# Designing a minibinder against an Actinomycetes oxidoreductase

Target oxidoreductase: MKTFVISGGNDGIGRGLALARLERGDRVVVLGRSVDKGQRFLEEAGERGAQECAHFIAADLSLVSENRRVVDELKEAFPALDALVLCARFFRSDRYETAEGYEGTFALEYLSRYLLSHGLTETLEKSGAPVIVNVSGPGIHKPAIRWDDLHFRSGYSGIEAQRHAGTANDLLGVAYAARHGSGRTRYVLVNPGTVATSFAGQYDPVTKSQVAAIRRMGKPVEQAVAPIAEVVDAPPAEPLSAFVEGRRIAVDDPELFDEDAATRLDKVTEQLLAR

Starting binder: MRRYSPEVRRKIRYLLDLVKAAYEFLKEKGEHELAKQFYNMYQLLYDLFYTFDEYYGEHIDEFIEEYLELLKEYLPDYEEEFFEYFYRRYRRRR

The predicted pose of the binder on its target:
């Protein structure tokens, strides 16, 4: 029996993976904000006879304090973790600042993943073949880090904020592998492509219409889950790898996976979070 | 483009040109916020067809239909003026 932690596991790709693991007799801890979706996940696990292996932790992962609480709870409850799968996302057409002063997309889609990745490393290292799967956007065009305005206080665009968080997640993988690559935990960036999910978010009407068209033509969730399941079952040997729809891509391009930028972002992130 | 049949490639080019033309048309009309939304979508569609697998090209007719409906909804002087603008630019491509 393996133990999985899945952020955003009560919806979309994360939920699909969670249910697939429960069917194999694994333990799954789903992290999500929606209590209703979390309860439906637990009910479905019960219908499959897996209620003792299914766990839900309600958390607003856009809040640093909530991520820290979740890390503490997981370390207390589980002596080891075999996989951490990072799927939580929420599109915002309008700039949103959390109660802790962070821009919402940066907080949810980067800071949360940073906190969970590093905070759970000790527990992951107790597994025989631990893996972190960061479901993000390797392989697509993305902007450089906005060093002077990480929080988009000027010029906010929801698409640019998500692509910016995507760059931050590529660099998170680089910095994680540099810091922890001598250990057993493998860090894997996965771009699943366009998937027919709810596309959770706050949308202006034009963006909603355009995203709805893409969503209708997205691949079934099952097809997006399969490459992630393969990575979890057989983690790559390299400390860092990246996949686009199951196809491995190079992570040694210094323009895309810039080690200096990764070191800089890692330091800036530590400074932001020291408060 | 070489990853698709000639017919599918032509349709993908038509859609990308259509969305880019909408951006340019709206910018000329002073609808800068709306124009930016179409430009961002142009970038997303480009990645969709050329960064990911060939699956999405199989739905090109559906994409074209959806974006023609979007144009009817969001263009201020809508179809006739925009399509005259689009066909003028489209014909000048070759």
């Amino acid at each position: 029996m393996k133990t999985f932690v899945i952020s955003g596991g009560n919806d979309g790709i994360g939920r699909g993976l969670a249910l697939a693991r429960l069917e194999r007799g694994d333990r799954v801890v789903v992290l999500g904000r929606s209590v209703d979706k979390g309860q439906r996940f637990l009910e479905e696990a019960g219908e499959r006879g897996a209620q003792e292996c299914a766990h839900f932790i309600a958390a607003d992962l856009s809040l640093v304090s909530e991520n820290r609480r979740v890390v503490d709870e997981l370390k207390e409850a589980f002596p080891a973790l075999d996989a951490l799968v990072l799927c939580a996302r929420f599109f915002r057409s309008d700039r949103y600042e959390t109660a802790e002063g962070y821009e919402g997309t940066f907080a949810l889609e980067y800071l949360s993943r940073y906190l969970l990745s590093h905070g759970l490393t000790e527990t992951l290292e107790k597994s025989g073949a631990p893996v972190i799967v960061n479901v993000s956007g390797p392989g697509i065009h993305k902007p450089a880090i906005r060093w002077d305005d990480l929080h988009f206080r000027s010029g906010y665009s929801g698409i640019e904020a998500q692509r910016h968080a995507g760059t931050a997640n590529d660099l998170l993988g680089v910095a994680y592998a540099a810091r922890h690559g001598s250990g057993r935990t493998r860090y894997v960036l996965v771009n699943p492509g366009t998937v027919a999910t709810s596309f959770a978010g706050q949308y202006d009407p034009v963006t909603k219409s355009q995203v709805a068209a893409i969503r209708r033509m997205g691949k079934p969730v099952e097809q997006a889950v399969a490459p992630i399941a393969e990575v979890v079952d057989a983690p790559p040997a390299e400390p860092l790898s990246a996949f686009v729809e199951g196809r491995r891509i190079a992570v040694d391009d210094p323009e895309l996976f810039d080690e200096d930028a990764a070191t800089r972002l890692d330091k800036v992130t530590e400074q932001l979070l020291a408060r | 483009m070489r990853r698709y049949s000639p017919e599918v490639r032509r349709k993908i080019r038509y859609l990308l040109d259509l969305v880019k033309a909408a951006y340019e048309f709206l910018k000329e009309k002073g609808e800068h916020e709306l124009a930016k939304q179409f430009y961002n979508m142009y970038q997303l569609l480009y990645d969709l067809f050329y960064t990911f697998d060939e699956y999405y090209g199989e739905h090109i007719d559906e994409f074209i239909e959806e974006y023609l409906e979007l144009l009817k909804e969001y263009l201020p002087d809508y179809e006739e003026e925009f399509f005259e603008y689009f066909y003028r630019r489209y014909r000048r491509r070759r």

All structures here are models, and every effect on binding is an estimate that no experiment has tested.

## Q37->F and L48->S

In the binder's second helix, Q37 rests against target V206 and L48 grazes target T194. What happens with phenylalanine at 37 and serine at 48?

The mutant is predicted to bind far more weakly, and the starting design remains the current lead. No reliable bound arrangement emerges, so contacts cannot show which edit is responsible.

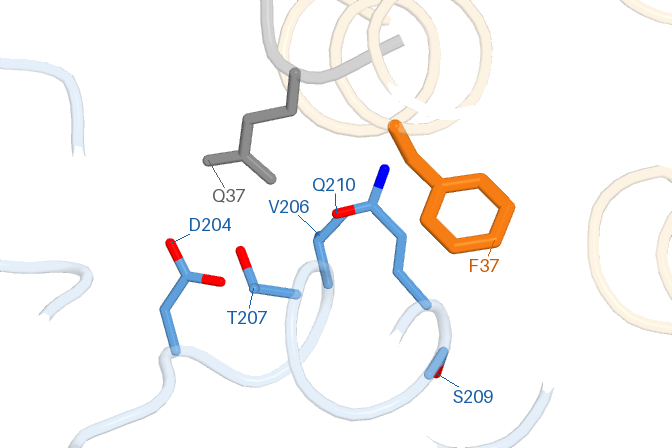
Q37->F near target D204, V206 and Q210, with the old side chain gray, the new one orange and target residues blue. The close-ups each come from a single predicted structure, whose polar contacts are dashed; only those that persist from model to model count as bonds in the text.

## M41->N and Y55->Q

Second-helix M41 lies against target Q210 and I214, and loop residue Y55 against target K219. How do smaller amides fare?

They are predicted to be harmless but bring no gain, and are dropped. The binder shifts, N41 meets target V206, and Q55 finds no lasting partner. A new salt bridge from binder K36 to target D94 may help offset the losses.

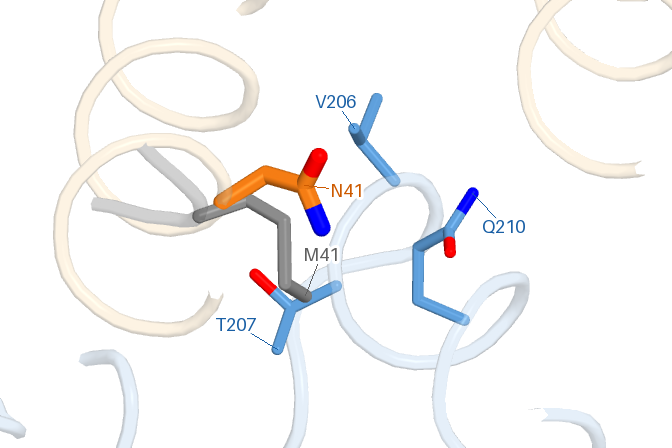
M41->N near target V206, T207 and Q210, with the old binder overlaid on the new pose.

## N40->D and E66->F

Second-helix N40 hydrogen-bonds to target S157 and touches I159. Third-helix E66 touches target A213 and forms a salt bridge with R216. What follows from making 40 acidic and 66 aromatic?

The predicted effect is neutral, so the current lead stays. D40 keeps both partners. F66 gives up the salt bridge but lies across target S209, Q210 and A213, apparently an even trade.

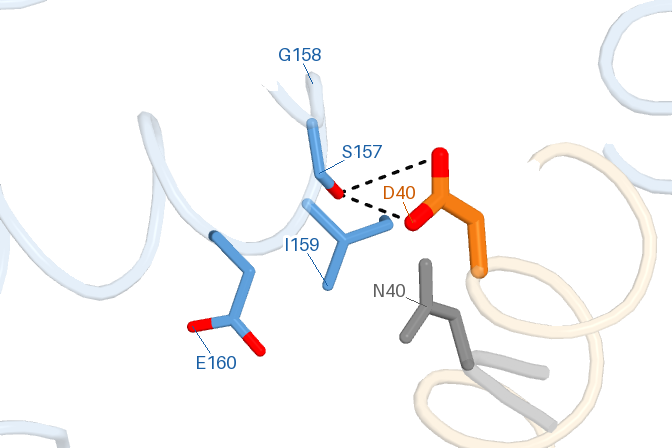
N40->D beside target S157 and I159.

## E73->L and Y74->W

In the third helix, E73 brushes target S209, while Y74 touches target P205 and V206 and hydrogen-bonds to the P205 backbone. What do leucine and tryptophan do here?

Predicted binding hardly changes, and neither is kept. L73 has no persistent contact and W74 retains only V206. A new hydrogen bond from binder Q37 to the V206 backbone may compensate.

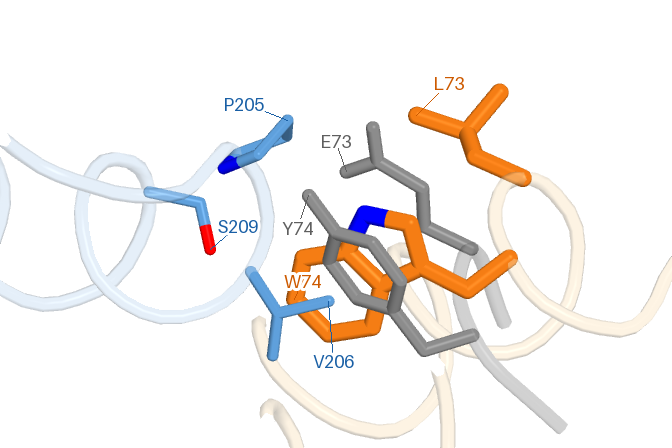
Y74->W and E73->L near target P205, V206 and S209.

## T51->Y and Y74->H

Second-helix T51 touches target I140, and Y74 sits against target P205 and V206. How does a ring at 51 combine with a smaller ring at 74?

This mutant is predicted to bind more tightly and becomes the current lead. Y51 reaches both I140 and H141 of the target loop. H74 keeps its neighbors and hydrogen-bonds to target S209, while binder Q37 gains a bond to the V206 backbone. Broader packing and better-placed polar groups could both contribute.

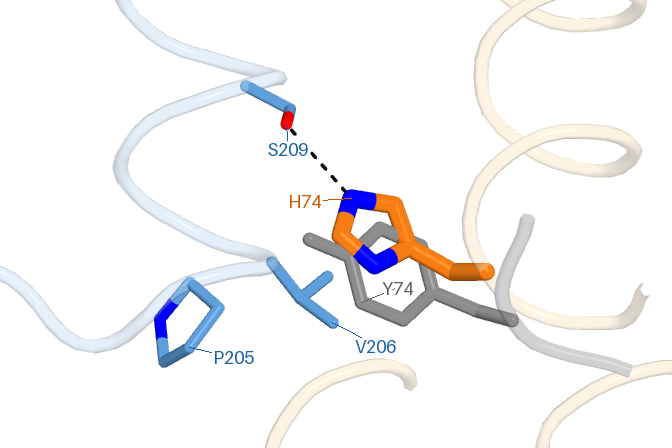
Y74->H beside target P205, V206 and S209.

## F38->L and E62->P

Second-helix F38 leans on target V206, and third-helix E62 only skims target M217. What comes of leucine at 38 and proline at 62?

The pair is predicted to be harmless, but is not adopted. Both contacts persist, suggesting that V206 needs no aromatic partner at 38. Proline often disrupts helices, yet no cost is evident here.

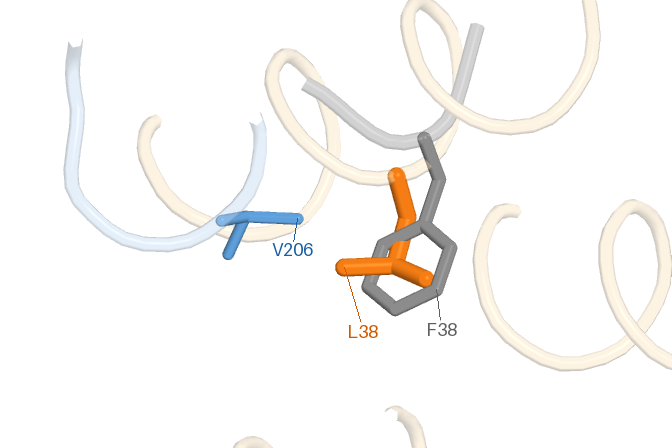
F38->L next to target V206.

## Y51->W and F63->L

Binder Y51 covers target I140 and H141, and third-helix F63 meets target M217. Does enlarging one and shrinking the other matter?

The modelled interaction stays about as strong, and the current lead stands. W51 and L63 keep the same partners, so these sites seem to accept more than one hydrophobic shape.

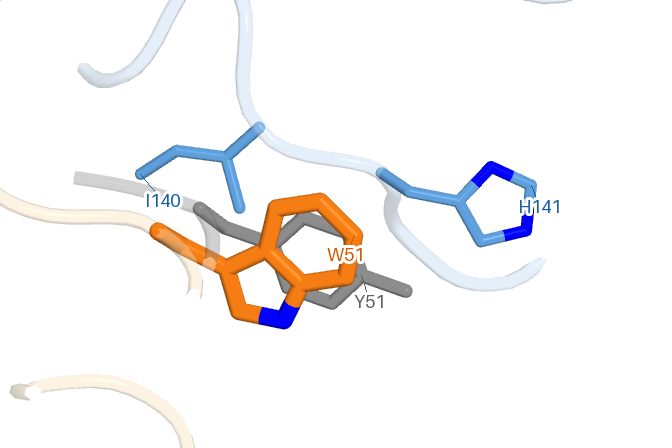
Y51->W against target I140 and H141.

## Q37->M and Y56->E

Binder Q37 touches target D204 and V206 and hydrogen-bonds to the V206 backbone. Third-helix Y56 rests on target T194 and bonds to it. How do methionine and glutamate compare?

The predicted effect is negative, and the mutant is discarded. M37 keeps the packing without the hydrogen bond, and E56 leaves T194. The binder also shifts, pulling its L44 and L48 off target I214. New salt bridges to target K219 and R247 apparently cannot compensate.

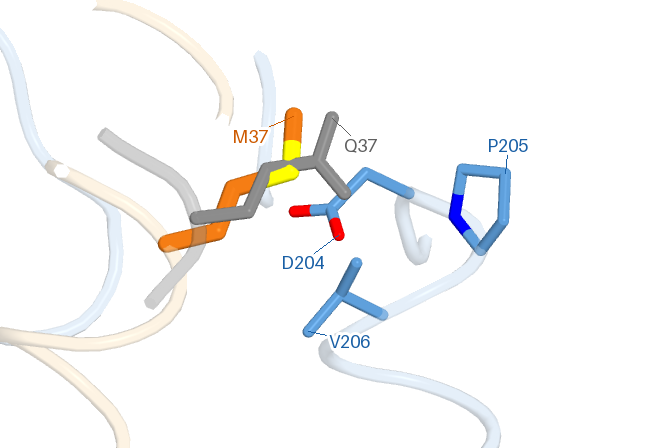
Q37->M near target D204, P205 and V206.

## L45->E and E66->Y

Second-helix L45 just reaches target Q210, while binder E66 touches target A213 and pairs with R216. What if 45 becomes acidic and 66 becomes tyrosine?

Predicted binding is essentially unchanged, so both are set aside. E45 hydrogen-bonds to Q210, and Y66 bonds to the target S209 backbone while lying against A213 and R216. Losing the salt bridge and binder Y67's bond to Q210 may cancel these gains.

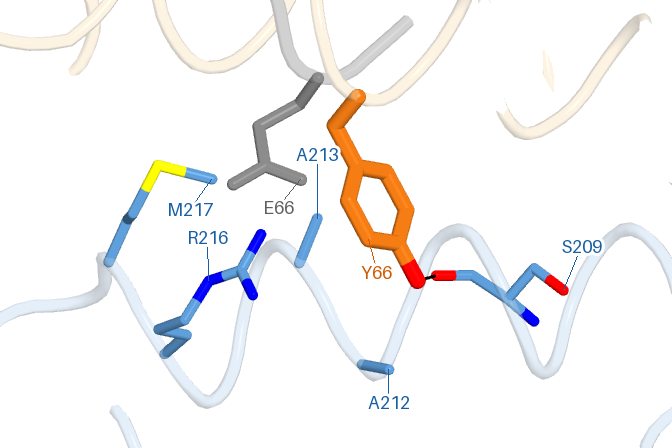
E66->Y beside target S209, A213 and R216.

## Q37->T and Q43->L

Binder Q37 bonds to the target V206 backbone, and second-helix Q43 hydrogen-bonds to target E160. What is the result of replacing both glutamines?

The modelled interaction gets weaker, and the current lead is retained. T37 only grazes V206 and its neighbors, and L43 only grazes target E160 and R163. Threonine is probably too short to stand in for glutamine, and leucine's side chain cannot hydrogen-bond.

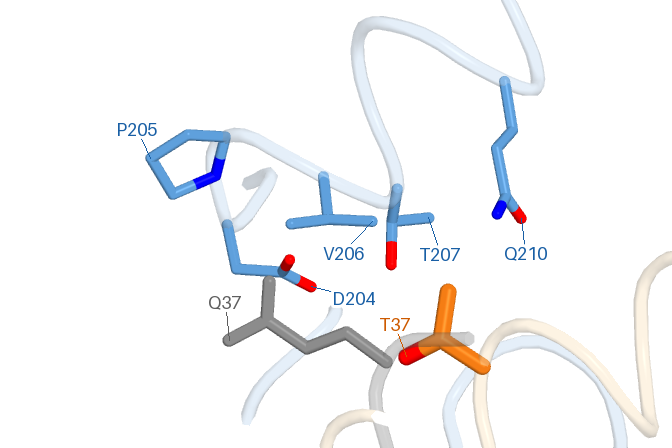
Q37->T near target D204, V206, T207 and Q210.

## Q37->H and Y56->H

Binder Q37 and Y56 hydrogen-bond to the target's V206 backbone and T194, respectively. How does histidine perform in both places?

The pair is predicted to be harmful and is rejected. H37 bonds to target D204 instead, and H56 scarcely reaches T194. Reach and geometry may matter more than polarity alone, though either edit could carry the cost.

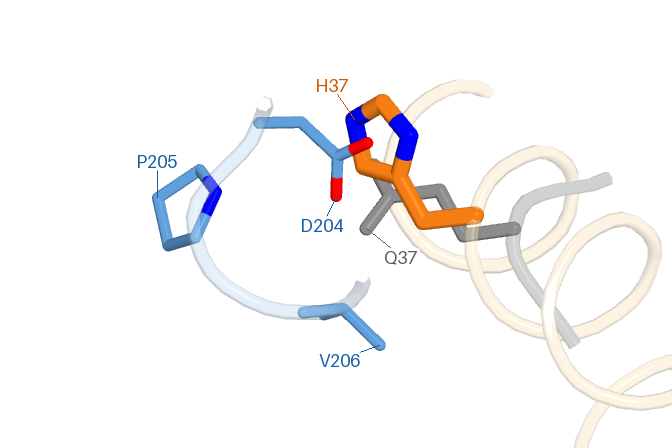
Q37->H beside target D204, P205 and V206.

## L48->I and F52->R

Binder L48 now rests on target I214, and loop residue F52 on target I140. What do isoleucine and arginine change?

The predicted effect is negligible, and neither is carried forward. I48 keeps I214, while R52 makes only glancing contact with I140. Binder Y51 may already cover that patch well enough.

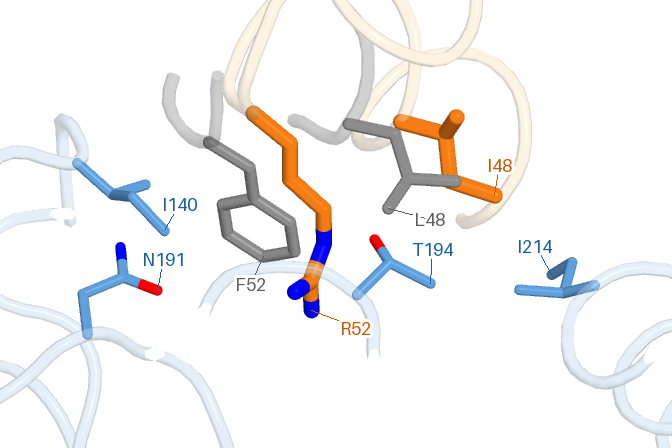
F52->R and L48->I near target I140, N191, T194 and I214.

## M41->S and Q43->L

Binder M41 touches target V206 and Q210, with a backbone hydrogen bond to the latter, and binder Q43 bonds to target E160. How do serine and leucine fare?

They are predicted to be harmless, without displacing the current lead. Both new residues barely meet the target, though binder F63 gains contact with target I214. Since Q43->L is tolerated here, Q37->T is the likelier cause of their earlier joint loss.

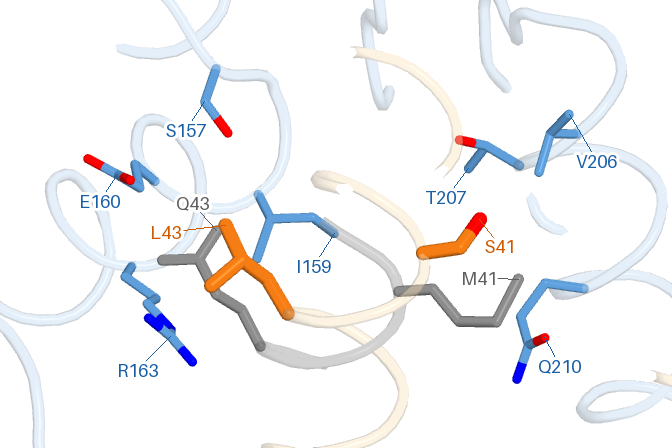
M41->S and Q43->L near target I159, E160, V206 and Q210.

## H59->N and L70->I

In the third helix, H59 has no consistent target partner, while L70 touches target S209 and Q210. What happens with asparagine and isoleucine?

The edits are predicted to be helpful, and this mutant becomes the current lead. N59 brushes target M217 and I70 rests on S209. Binder E62 settles against M217, and binder E73 gains a hydrogen bond to S209. The helix may sit better, but the edited residues' own contacts explain little.

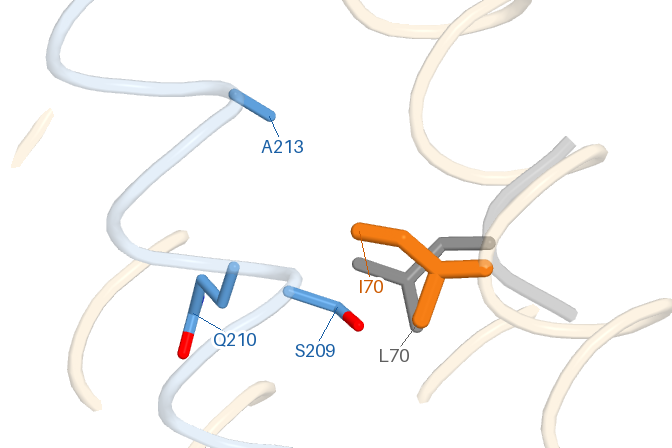
L70->I near target S209, Q210 and A213.

## Y67->F and I70->L

Third-helix Y67 lies against target Q210 and hydrogen-bonds to it, and binder I70 touches target S209. What follows from removing the hydroxyl and restoring leucine?

The mutant is predicted to bind more weakly and is dropped. F67 loses Q210, and although L70 still touches S209, binder E73 no longer bonds there. The hydroxyl may hold the ring in place, but reversing the edit at 70 could also account for the loss.

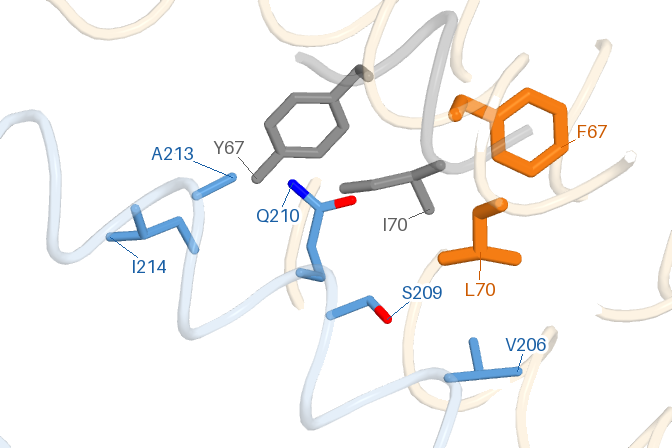
I70->L and Y67->F near target S209, Q210 and A213.

## K36->E and D53->K

Second-helix K36 hydrogen-bonds to the target Y156 backbone, and loop residue D53 sits against the like-charged target E245. What does reversing both charges do?

Predicted binding stays level, so the current lead is unchanged. E36 has no stable partner, and K53 moves against target G139 and V244. Any relief from repulsion may be offset by lost contacts, including binder Y51's with target I140.

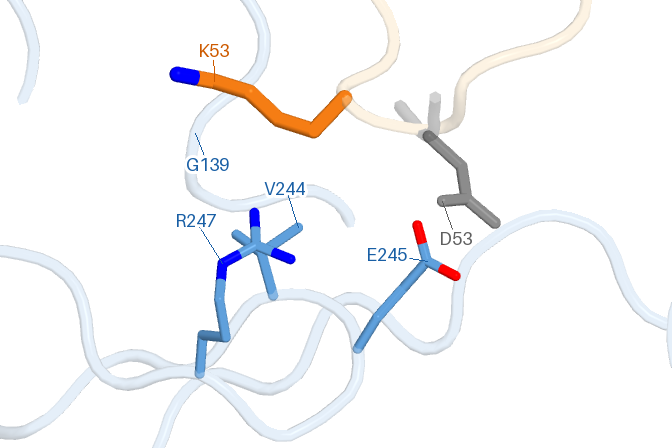
D53->K near target G139, V244, E245 and R247.

## N40->D and L44->M

Binder N40 hydrogen-bonds to target S157, and second-helix L44 nestles among target I159, Q210 and I214. How do aspartate and methionine compare?

The modelled interaction gets stronger, and both edits are kept. D40 holds S157 and touches I159, despite lying near the acidic target D204. M44 keeps leucine's partners and adds target V211. Flexible methionine may fill this hydrophobic patch better. It is the likelier contributor because N40->D brought no gain earlier, though neither edit is tested alone.

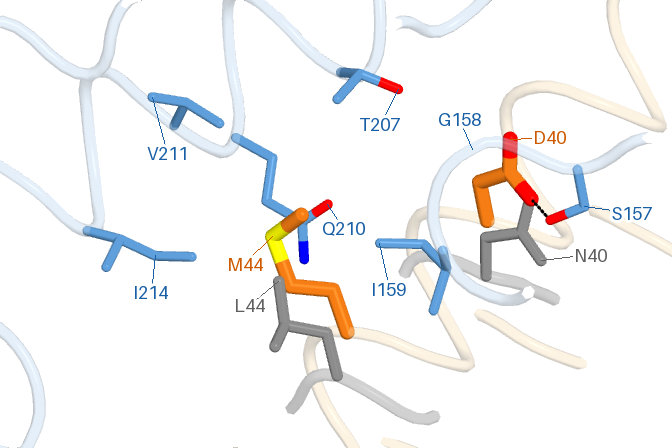
L44->M and N40->D among target S157, I159, Q210, V211 and I214.

## The resulting design

This last mutant is the best overall. It carries N40->D, L44->M, T51->Y, H59->N, L70->I and Y74->H, and is predicted to bind far more tightly than the starting design, with a confidently modelled interface.

Final binder: MRRYSPEVRRKIRYLLDLVKAAYEFLKEKGEHELAKQFYDMYQMLYDLFYYFDEYYGENIDEFIEEYLEILKEHLPDYEEEFFEYFYRRYRRRR

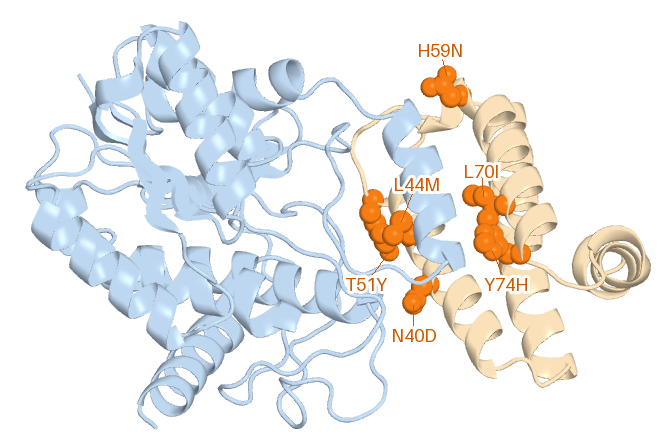
The final complex, with the target pale blue, the binder pale orange and side chains that differ from the start as orange spheres.

## What this target wants from a binder

The predictions favor two binder helices lying along the target's P205 to M217 helix and reaching nearby loops. Because the edits come in pairs, individual preferences are inferences.

For packing, they favor methionine at binder 44 against target I159, V211 and I214, leucine or isoleucine at 48 against I214, and a large aromatic at 51 over I140 and H141. Isoleucine at 70 suits target S209, and phenylalanine or leucine at 63 suits M217.

For hydrogen bonds, they favor binder Q37 at the target V206 backbone, Y56 at T194, Y67 at Q210, H74 at S209, and aspartate or asparagine at 40 beside S157. Binder positions 38, 41, 43, 52 and 66 appear more forgiving.

Above all, the predictions argue against replacing Q37, since every mutant that does so has weaker modelled binding. They also caution against shortening Y56, removing Y67's hydroxyl or putting serine at 48.